# Designing a minibinder for a SET domain-containing protein-lysine N-methyltransferase

Our target is a SET domain-containing protein-lysine N-methyltransferase: MSSMILGRSKVGKAVFAGRDFVKGEMIIEFTGPLLKKKDLPKRLKPEDDRYVQISKDEFMGASDDFDDYINHSCDPNSGLKEIKGKLILFTIKDIKKGEEITWDYSTTMAEDDWVMACKCGGPNCRKKIGDFKDLPKDLQQKYIQLGIVPQFALDEA

Our starting binder is: NDFEIKSDADIDAAIDEAIRLVAEANGGPIESKFSREEVREVAKQFRGKNSYFRLMRFLRRMLRQ

Predicted structure:
């Protein structure tokens, strides 16, 4: 039985739990080609929107695996931990089979004042997705205590 | 390795391209929770900036909500 299920919706692809997960469990390693900010392509391919910031001037591009399709939530159930140079998604709460797996994109953002609008729909939706340093301080501290904020984003806070 | 977004026409063209790219990646059109006007409001922050790649990333991620 697969631990993850790729679903489709009217707004695109999403990843769902194929089984129950307990808090603190590894889900998947994020992988993909590493691209320096200065070398990012001028024209984007359909899959290019899956770049994840991994340092001040580098992005990790698409892997063509489940990690490419995991969506944002302002009230996430998972988070990325940096472990010996790898980015690994872990649960930060119990997840039941059939729930969407999500992480807060702001935990890895140092985008120098750029923001996206957000309609994730949760009761605590911030309406914006922006840099980690611009999150409310209590939320920053929560994410830091969970260990889901990489060092480059902490350095900007 | 980027280009400047100078005008409202440049913004509208970027939105059209983002919609096309998201639909292509999905295998068909999507029904975003964001209206075109809401998407344009975000895109306005890029006017006068040399940041097309970042604009496209942001627009496409918004459209997929």
């Amino acid at each position: 039985m697969s631990s993850m299920i790729l679903g489709r919706s009217k707004v695109g692809k999403a990843v769902f739990a194929g089984r129950d997960f307990v808090k603190g469990e590894m889900i998947i390693e994020f992988t993909g080609p590493l691209l320096k900010k200065k070398d990012l392509p001028k024209r984007l391919k359909p899959e290019d929107d899956r770049y994840v910031q991994i340092s001040k001037d580098e992005f990790m591009g698409a892997s063509d695996d489940f990690d490419d399709y995991i969506n944002h939530s302002c009230d996430p159930n998972s988070g990325l931990k940096e472990i010996k140079g790898k980015l690994i998604l872990f649960t930060i709460k119990d997840i039941k089979k059939g729930e969407e797996i999500t992480w807060d994109y702001s935990t890895t953002m140092a985008e120098d004042d750029w923001v996206m609008a957000c309609k994730c729909g949760g009761p605590n939706c911030r309406k914006k997705i922006g840099d980690f340093k611009d999150l409310p301080k209590d939320l920053q501290q929560k994410y830091i205590q969970l260990g889901i904020v990489p060092q480059f984003a902490l350095d900007e806070a | 390795n980027d280009f400047e977004i100078k005008s409202d026409a440049d913004i509208d063209a970027a939105i059209d391209e983002a919609i096309r790219l998201v639909a292509e990646a999905n295998g068909g059109p999507i029904e975003s929770k964001f209206s075109r006007e809401e998407v344009r409001e975000v895109a306005k922050q890029f006017r006068g900036k040399n940041s097309y790649f970042r604009l496209m990333r942001f627009l496409r991620r918004m459209l997929r909500q």

Every structure and binding outcome here is a prediction from a modeled interface, not a measurement.

## N1K, I30W and S32E

When N1K, I30W and S32E enter the starting sequence, predicted binding declines sharply. In the original binder, Asn1 hydrogen-bonds to the backbone of target Lys38, Ile30 rests on target Lys10 and Val11, and Ser32 just brushes Val11. The variant has no reliable placement on the target. Tryptophan may be too bulky here, but we cannot separate the three changes.

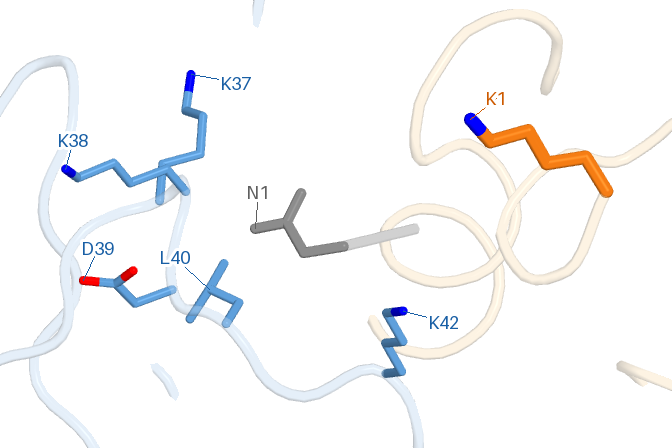
N1K, laid onto the earlier pose near target Lys37, Lys38 and Lys42, with the old side chain gray, the new one orange and target residues blue. Here and below, any dashes link polar atoms that lie close in one sampled model; the text goes by what most predictions agree on, which may be fewer bonds.

## E17D, E24H and F53E

Grafting E17D, E24H and F53E onto the parent sequence, our best so far, greatly loosens its predicted grip. No convincing complex forms. In the parent, binder Glu17 grazes target Arg43, Glu24 lies against Pro46, and Phe53 covers Leu40, Leu44 and Tyr51. Putting a charge on that greasy patch is a plausible culprit.

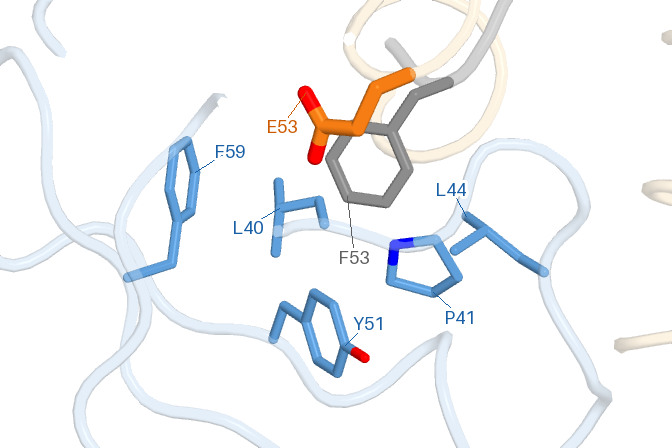
F53E beside target Leu40, Leu44 and Tyr51.

## V42Q

Predicted binding by the V42Q variant surpasses that of the parent sequence. Valine, in the binder's second helix, hardly reaches target Val115 and Ala117. Glutamine settles against Ala117 and hydrogen-bonds to its backbone, so extra length and a polar tip probably explain the gain. Nearby, binder Lys49 and Arg54 trade packing on target Trp114 for polar contacts with Asp113. We keep this change.

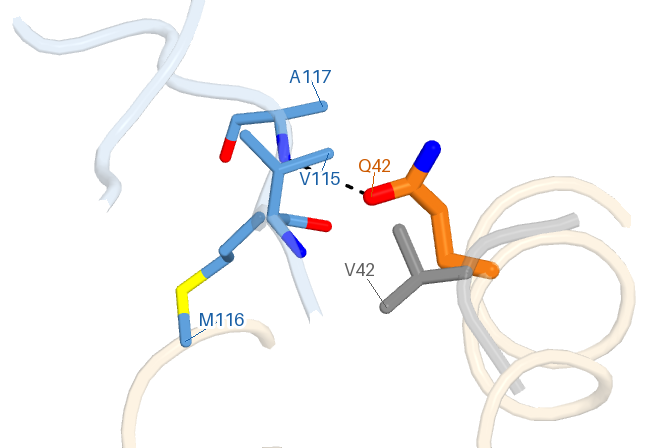
V42Q beside target Val115, Met116 and Ala117.

## Y52I and R64I

Here we evaluate Y52I with R64I, and the result is a looser predicted binder than the parent sequence. Binder position 52 only skims the target with either residue. Arg64, in the third helix, makes a salt bridge to target Asp49 and a hydrogen bond to Asn71, and isoleucine supplies neither. That may contribute, though the two changes are entangled.

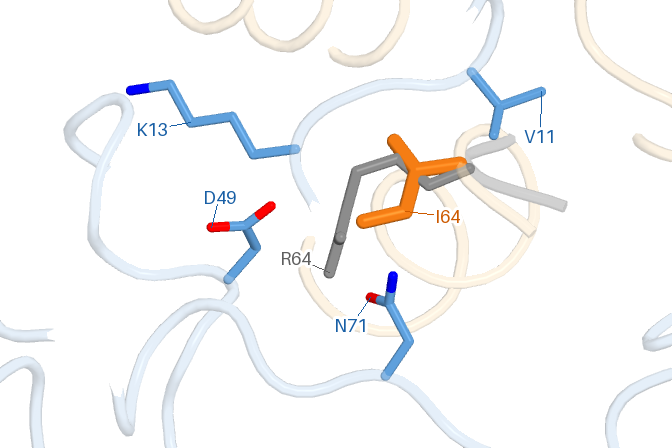
R64I among target Val11, Lys13, Asp49 and Asn71.

## Q65L

What Q65L does, basically, is reduce predicted binding. The binder's terminal glutamine hydrogen-bonds to the backbone of target Ala117 and Lys119. Leucine packs against His72, Met116, Cys118 and Ile129, and its main chain bonds to Lys119 and Cys120. That sounds attractive, but perhaps it cannot replace the amide's bonds. Binder Lys49 and Arg61 also lose hydrogen bonds to the target backbone.

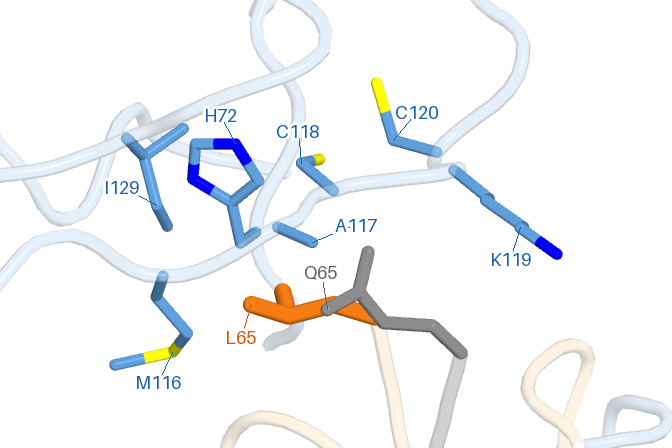
Q65L with target His72, Ala117, Cys118, Lys119 and Ile129.

## R47K and R57L

With R47K and R57L in place, the binder is predicted to outperform the parent sequence. Its loop position 47 makes no lasting contact either way. In the third helix, Arg57 contacts target Tyr51 and pairs with Glu111. Leucine instead nestles against Leu44 and Tyr51, while binder Arg54 takes over the Glu111 salt bridge. Better hydrophobic packing is the likely explanation, although neither change is tested alone. Both carry forward.

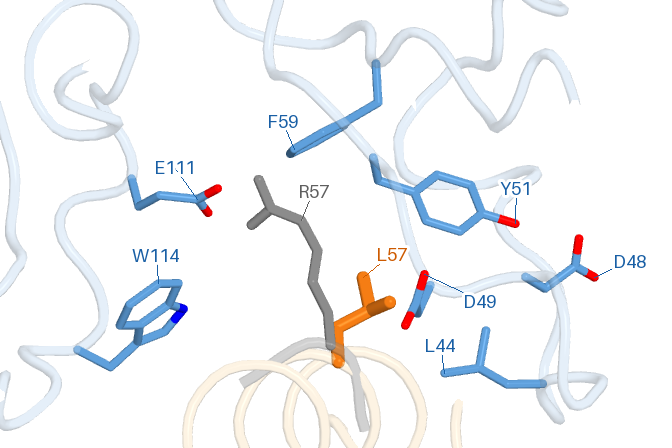
R57L near target Leu44, Tyr51 and Glu111.

## Q42H, Q45Y and R64V

When we introduce Q42H, Q45Y and R64V, predicted binding falls steeply. The design cannot be docked with confidence. All three original binder residues bond to the target backbone: Gln42 at Ala117, Gln45 at Val115, and Arg64 at Lys13, alongside its Asp49 salt bridge. Removing so many polar links together may be too much.

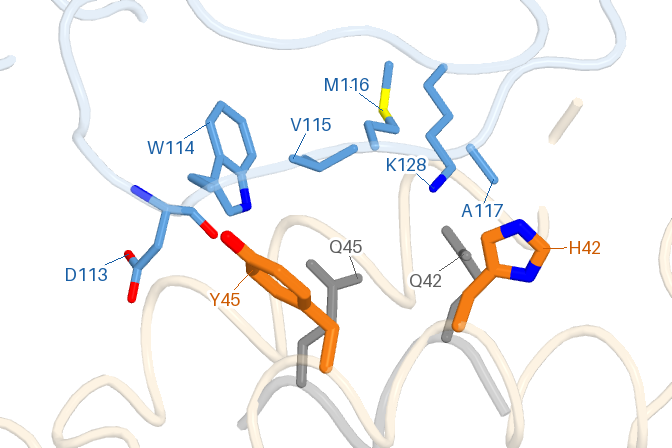
Q45Y and Q42H along target Trp114, Val115 and Ala117.

## N1Y, F34W and E38D

Adding N1Y, F34W and E38D leaves the modeled grip far weaker than the parent's. Binder Tyr1, like the asparagine, only grazes the target, and Trp34 covers Ala117, Cys118 and Lys119 as phenylalanine does. The visible loss is the salt bridge from binder Glu38 to target Lys119. Aspartate keeps the charge but, one carbon shorter, seems unable to reach.

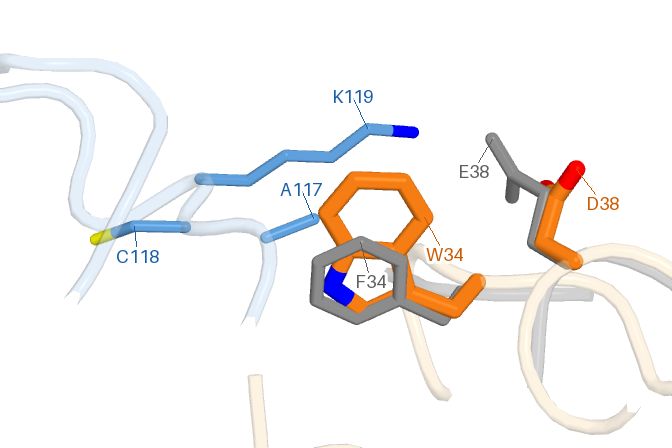
F34W and E38D beside target Ala117, Cys118 and Lys119.

## R64Y

Computed binding by the R64Y variant trails that of the parent sequence. Tyrosine leans on target Asp49 and hydrogen-bonds to it, but gives up arginine's salt bridge there and its bond to the Lys13 backbone. Binder Leu57 also slips off target Leu44, so the cost may come partly from the ring disturbing nearby packing.

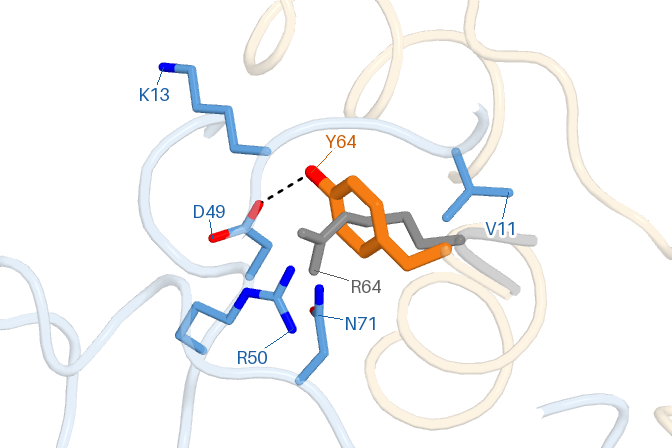
R64Y near target Lys13 and Asp49.

## A25L, E31M and R60Y

Now consider A25L, E31M and R60Y, which give a much looser predicted binder than the parent sequence. Binder Leu25 gains packing on target Asp49, where alanine barely meets the surface. But Met31 loses glutamate's main-chain bond to target Lys10. Tyr60 rests on Leu44 and Asp49, without arginine's salt bridge to Asp49 or its bonds to the Lys45 and Pro46 backbone. The new packing seems a poor trade for those polar links.

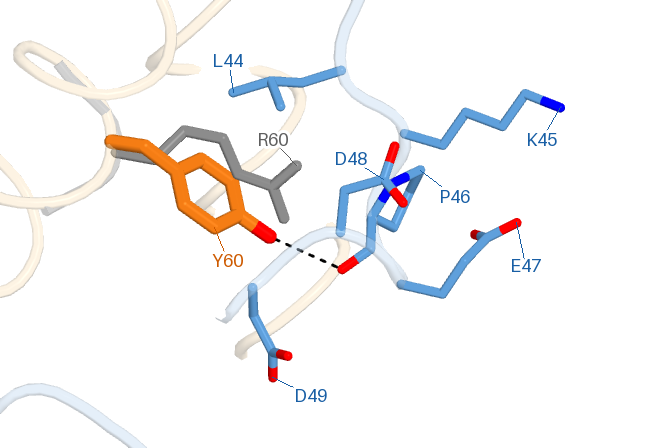
R60Y beside target Leu44, Lys45, Pro46 and Asp49.

## N26W, E38Q and F58D

What N26W, E38Q and F58D do is cut predicted binding drastically. The model finds no dependable arrangement. In the parent, binder Asn26 hydrogen-bonds to target Arg8, Glu38 pairs with Lys119, and Phe58 sits on Trp114 and Met116. Any of these could matter, and a carboxylate looks especially ill-suited to those last two nonpolar side chains.

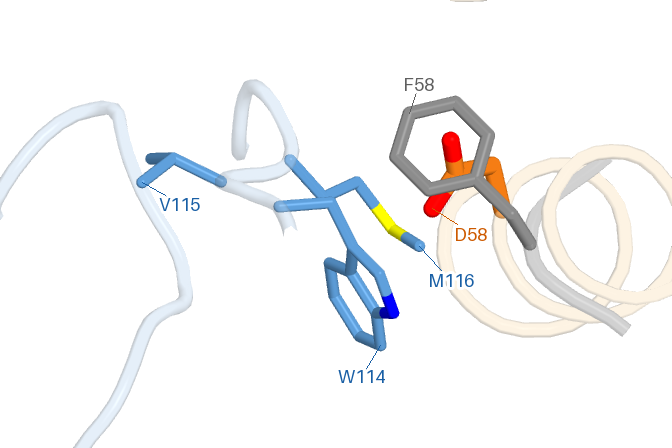
F58D, laid onto the earlier pose, with target Trp114 and Met116.

## F46W, M62L and R64V

Carrying F46W, M62L and R64V, the binder is expected to outperform the parent sequence. Its Trp46 stays on target Trp114, and Leu62 stays on Met116. Val64 gives up arginine's bonds to target Lys13 and Asp49 and just brushes Val11, so arginine is not indispensable there. A snugger hydrophobic fit might compensate, but the contacts don't really explain the gain. We keep all three.

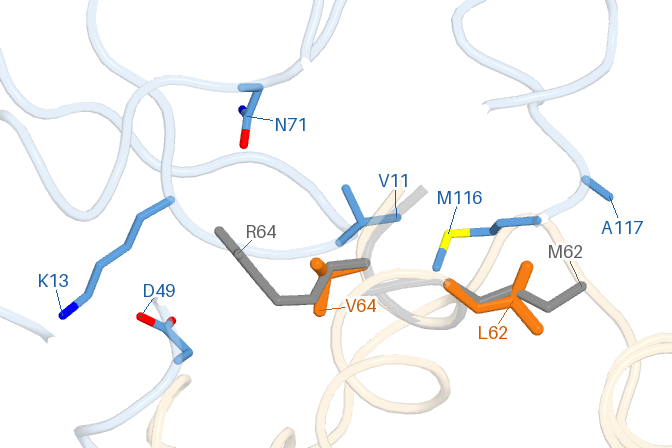
R64V and M62L with target Val11, Asp49 and Met116.

## Q45I, F58E and L62F

When Q45I, F58E and L62F go into the parent sequence, predicted binding drops a long way. We get no trustworthy complex. These binder positions all face the target stretch from Trp114 to Met116. Isoleucine cannot make Gln45's bond to the Val115 backbone, glutamate puts charge where Phe58 packs, and phenylalanine may crowd Met116.

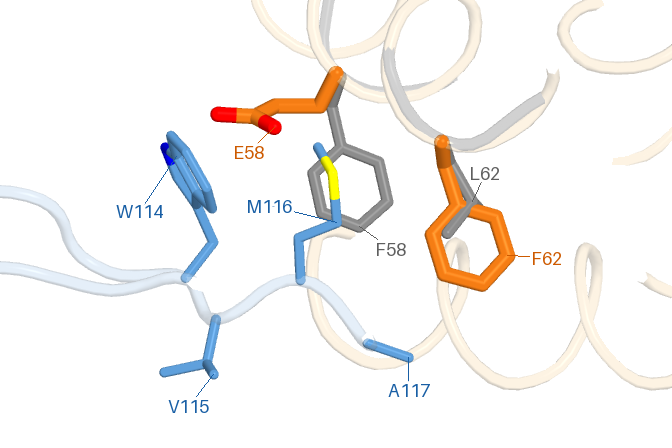
F58E and L62F, laid onto the earlier pose, with target Trp114 and Met116.

## N1D and Q45F

Grafting N1D and Q45F onto the parent sequence severely loosens its predicted hold. The binder's first residue remains peripheral. Phe45 still packs on target Trp114 and adds Asp113, but glutamine's hydrogen bond to the Val115 backbone is gone. I suspect that bond matters more than the added surface, though N1D could share the cost.

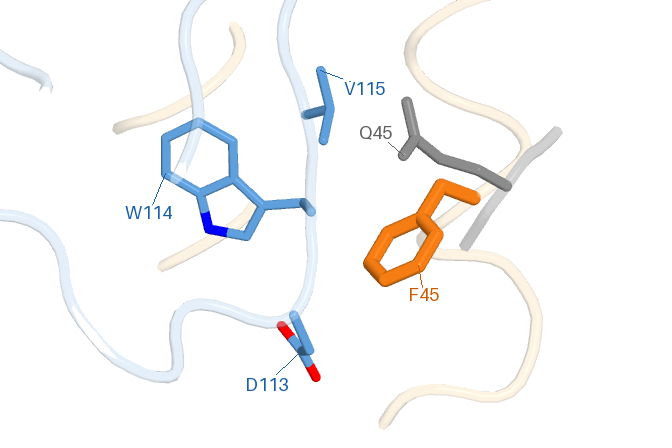
Q45F beside target Asp113, Trp114 and Val115.

## Q45E and F58L

Modeled binding by the Q45E and F58L variant falls far short of the parent's. No clear binding geometry emerges, even though these changes look mild. Glutamate lacks the amide donor that binder Gln45 offers target Val115, and leucine has less surface than Phe58 to lay across Trp114 and Met116. Either could be responsible.

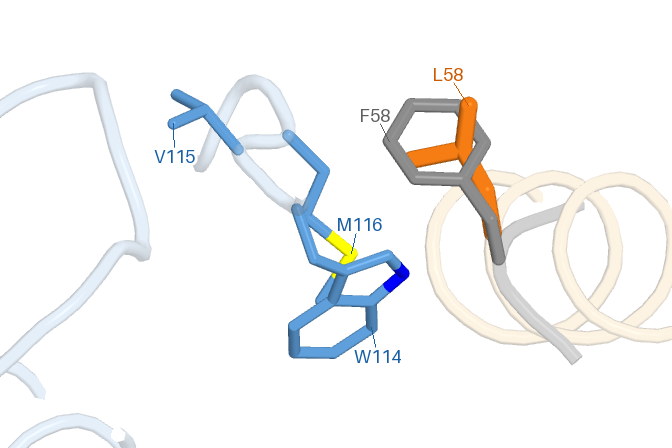
F58L beside target Trp114, Val115 and Met116.

## L62H and Q65E

The pair under test is L62H and Q65E, and it yields a far weaker predicted binder than the parent sequence. Its placement is uncertain. Histidine brings polarity to where binder Leu62 meets target Met116. Glutamate's side chain cannot donate hydrogen bonds, which may undo Gln65's hold on the backbone of target Ala117 and Lys119.

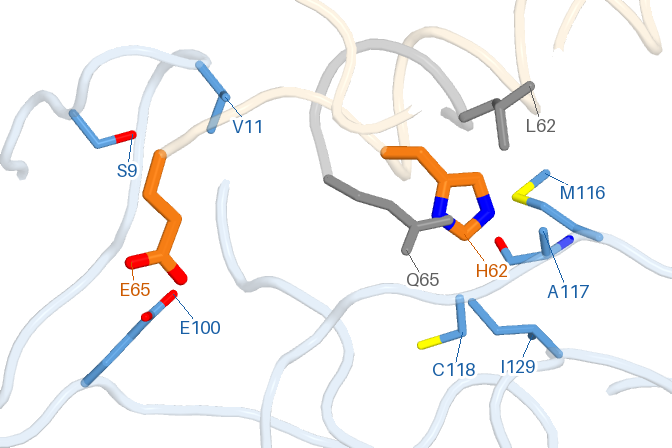
Q65E and L62H, laid onto the earlier pose, near target Met116, Ala117 and Cys118.

## E17D

What E17D does is lower predicted binding. Neither acid, in the binder's first helix, keeps a steady contact with the target, so the contacts offer no explanation. Aspartate is generally less comfortable in helices, which could have an indirect effect.

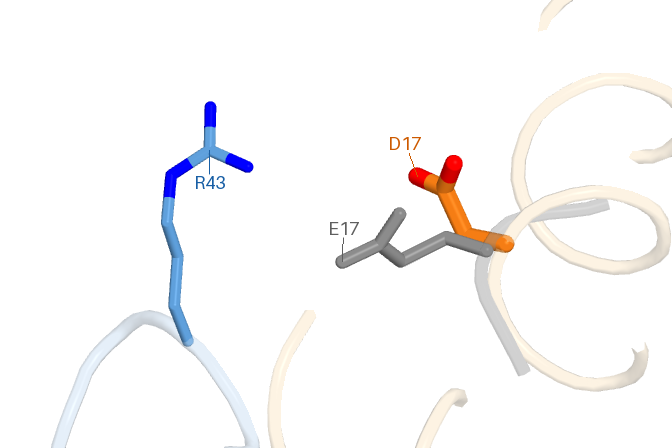
E17D with target Arg43.

## What this target wants

Our best design carries V42Q, F46W, R47K, R57L, M62L and R64V. It has a confidently modeled interface and is predicted to bind far better than the starting binder.

Its sequence is: NDFEIKSDADIDAAIDEAIRLVAEANGGPIESKFSREEVREQAKQWKGKNSYFRLMLFLRRLLVQ

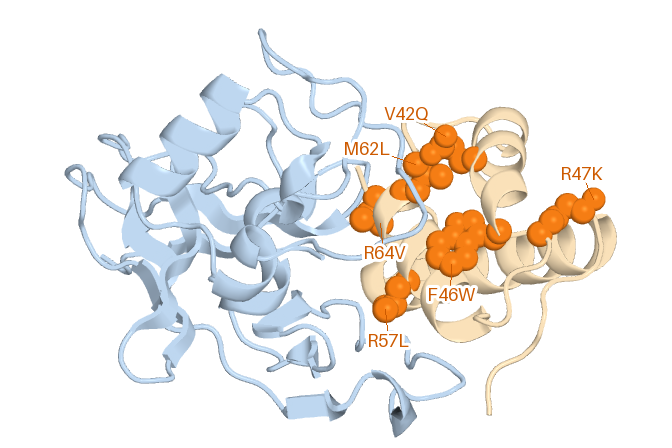
The final complex, with the target pale blue, the binder pale orange and the changed side chains as orange spheres.

The predictions favor hydrophobic side chains on two patches. Binder Phe53 and Leu57 cover the one around target Leu44 and Tyr51, while Trp46, Phe58 and Leu62 cover Trp114 and Met116.

Around those patches, they favor polar side chains that reach the target backbone: binder Gln42 to Ala117, Gln45 to Val115, Gln65 to Ala117 and Lys119, and Arg60 to the loop around Pro46. Binder Glu38 appears to need both its length and its charge to pair with target Lys119.

They disfavor acids at binder positions 53 and 58, trading those backbone bonds for nonpolar bulk, tyrosine at 64 and aspartate at 17. Only the preferences at 17, 42, 64 and 65 draw on single changes, so treat the others as inferences from changes made together.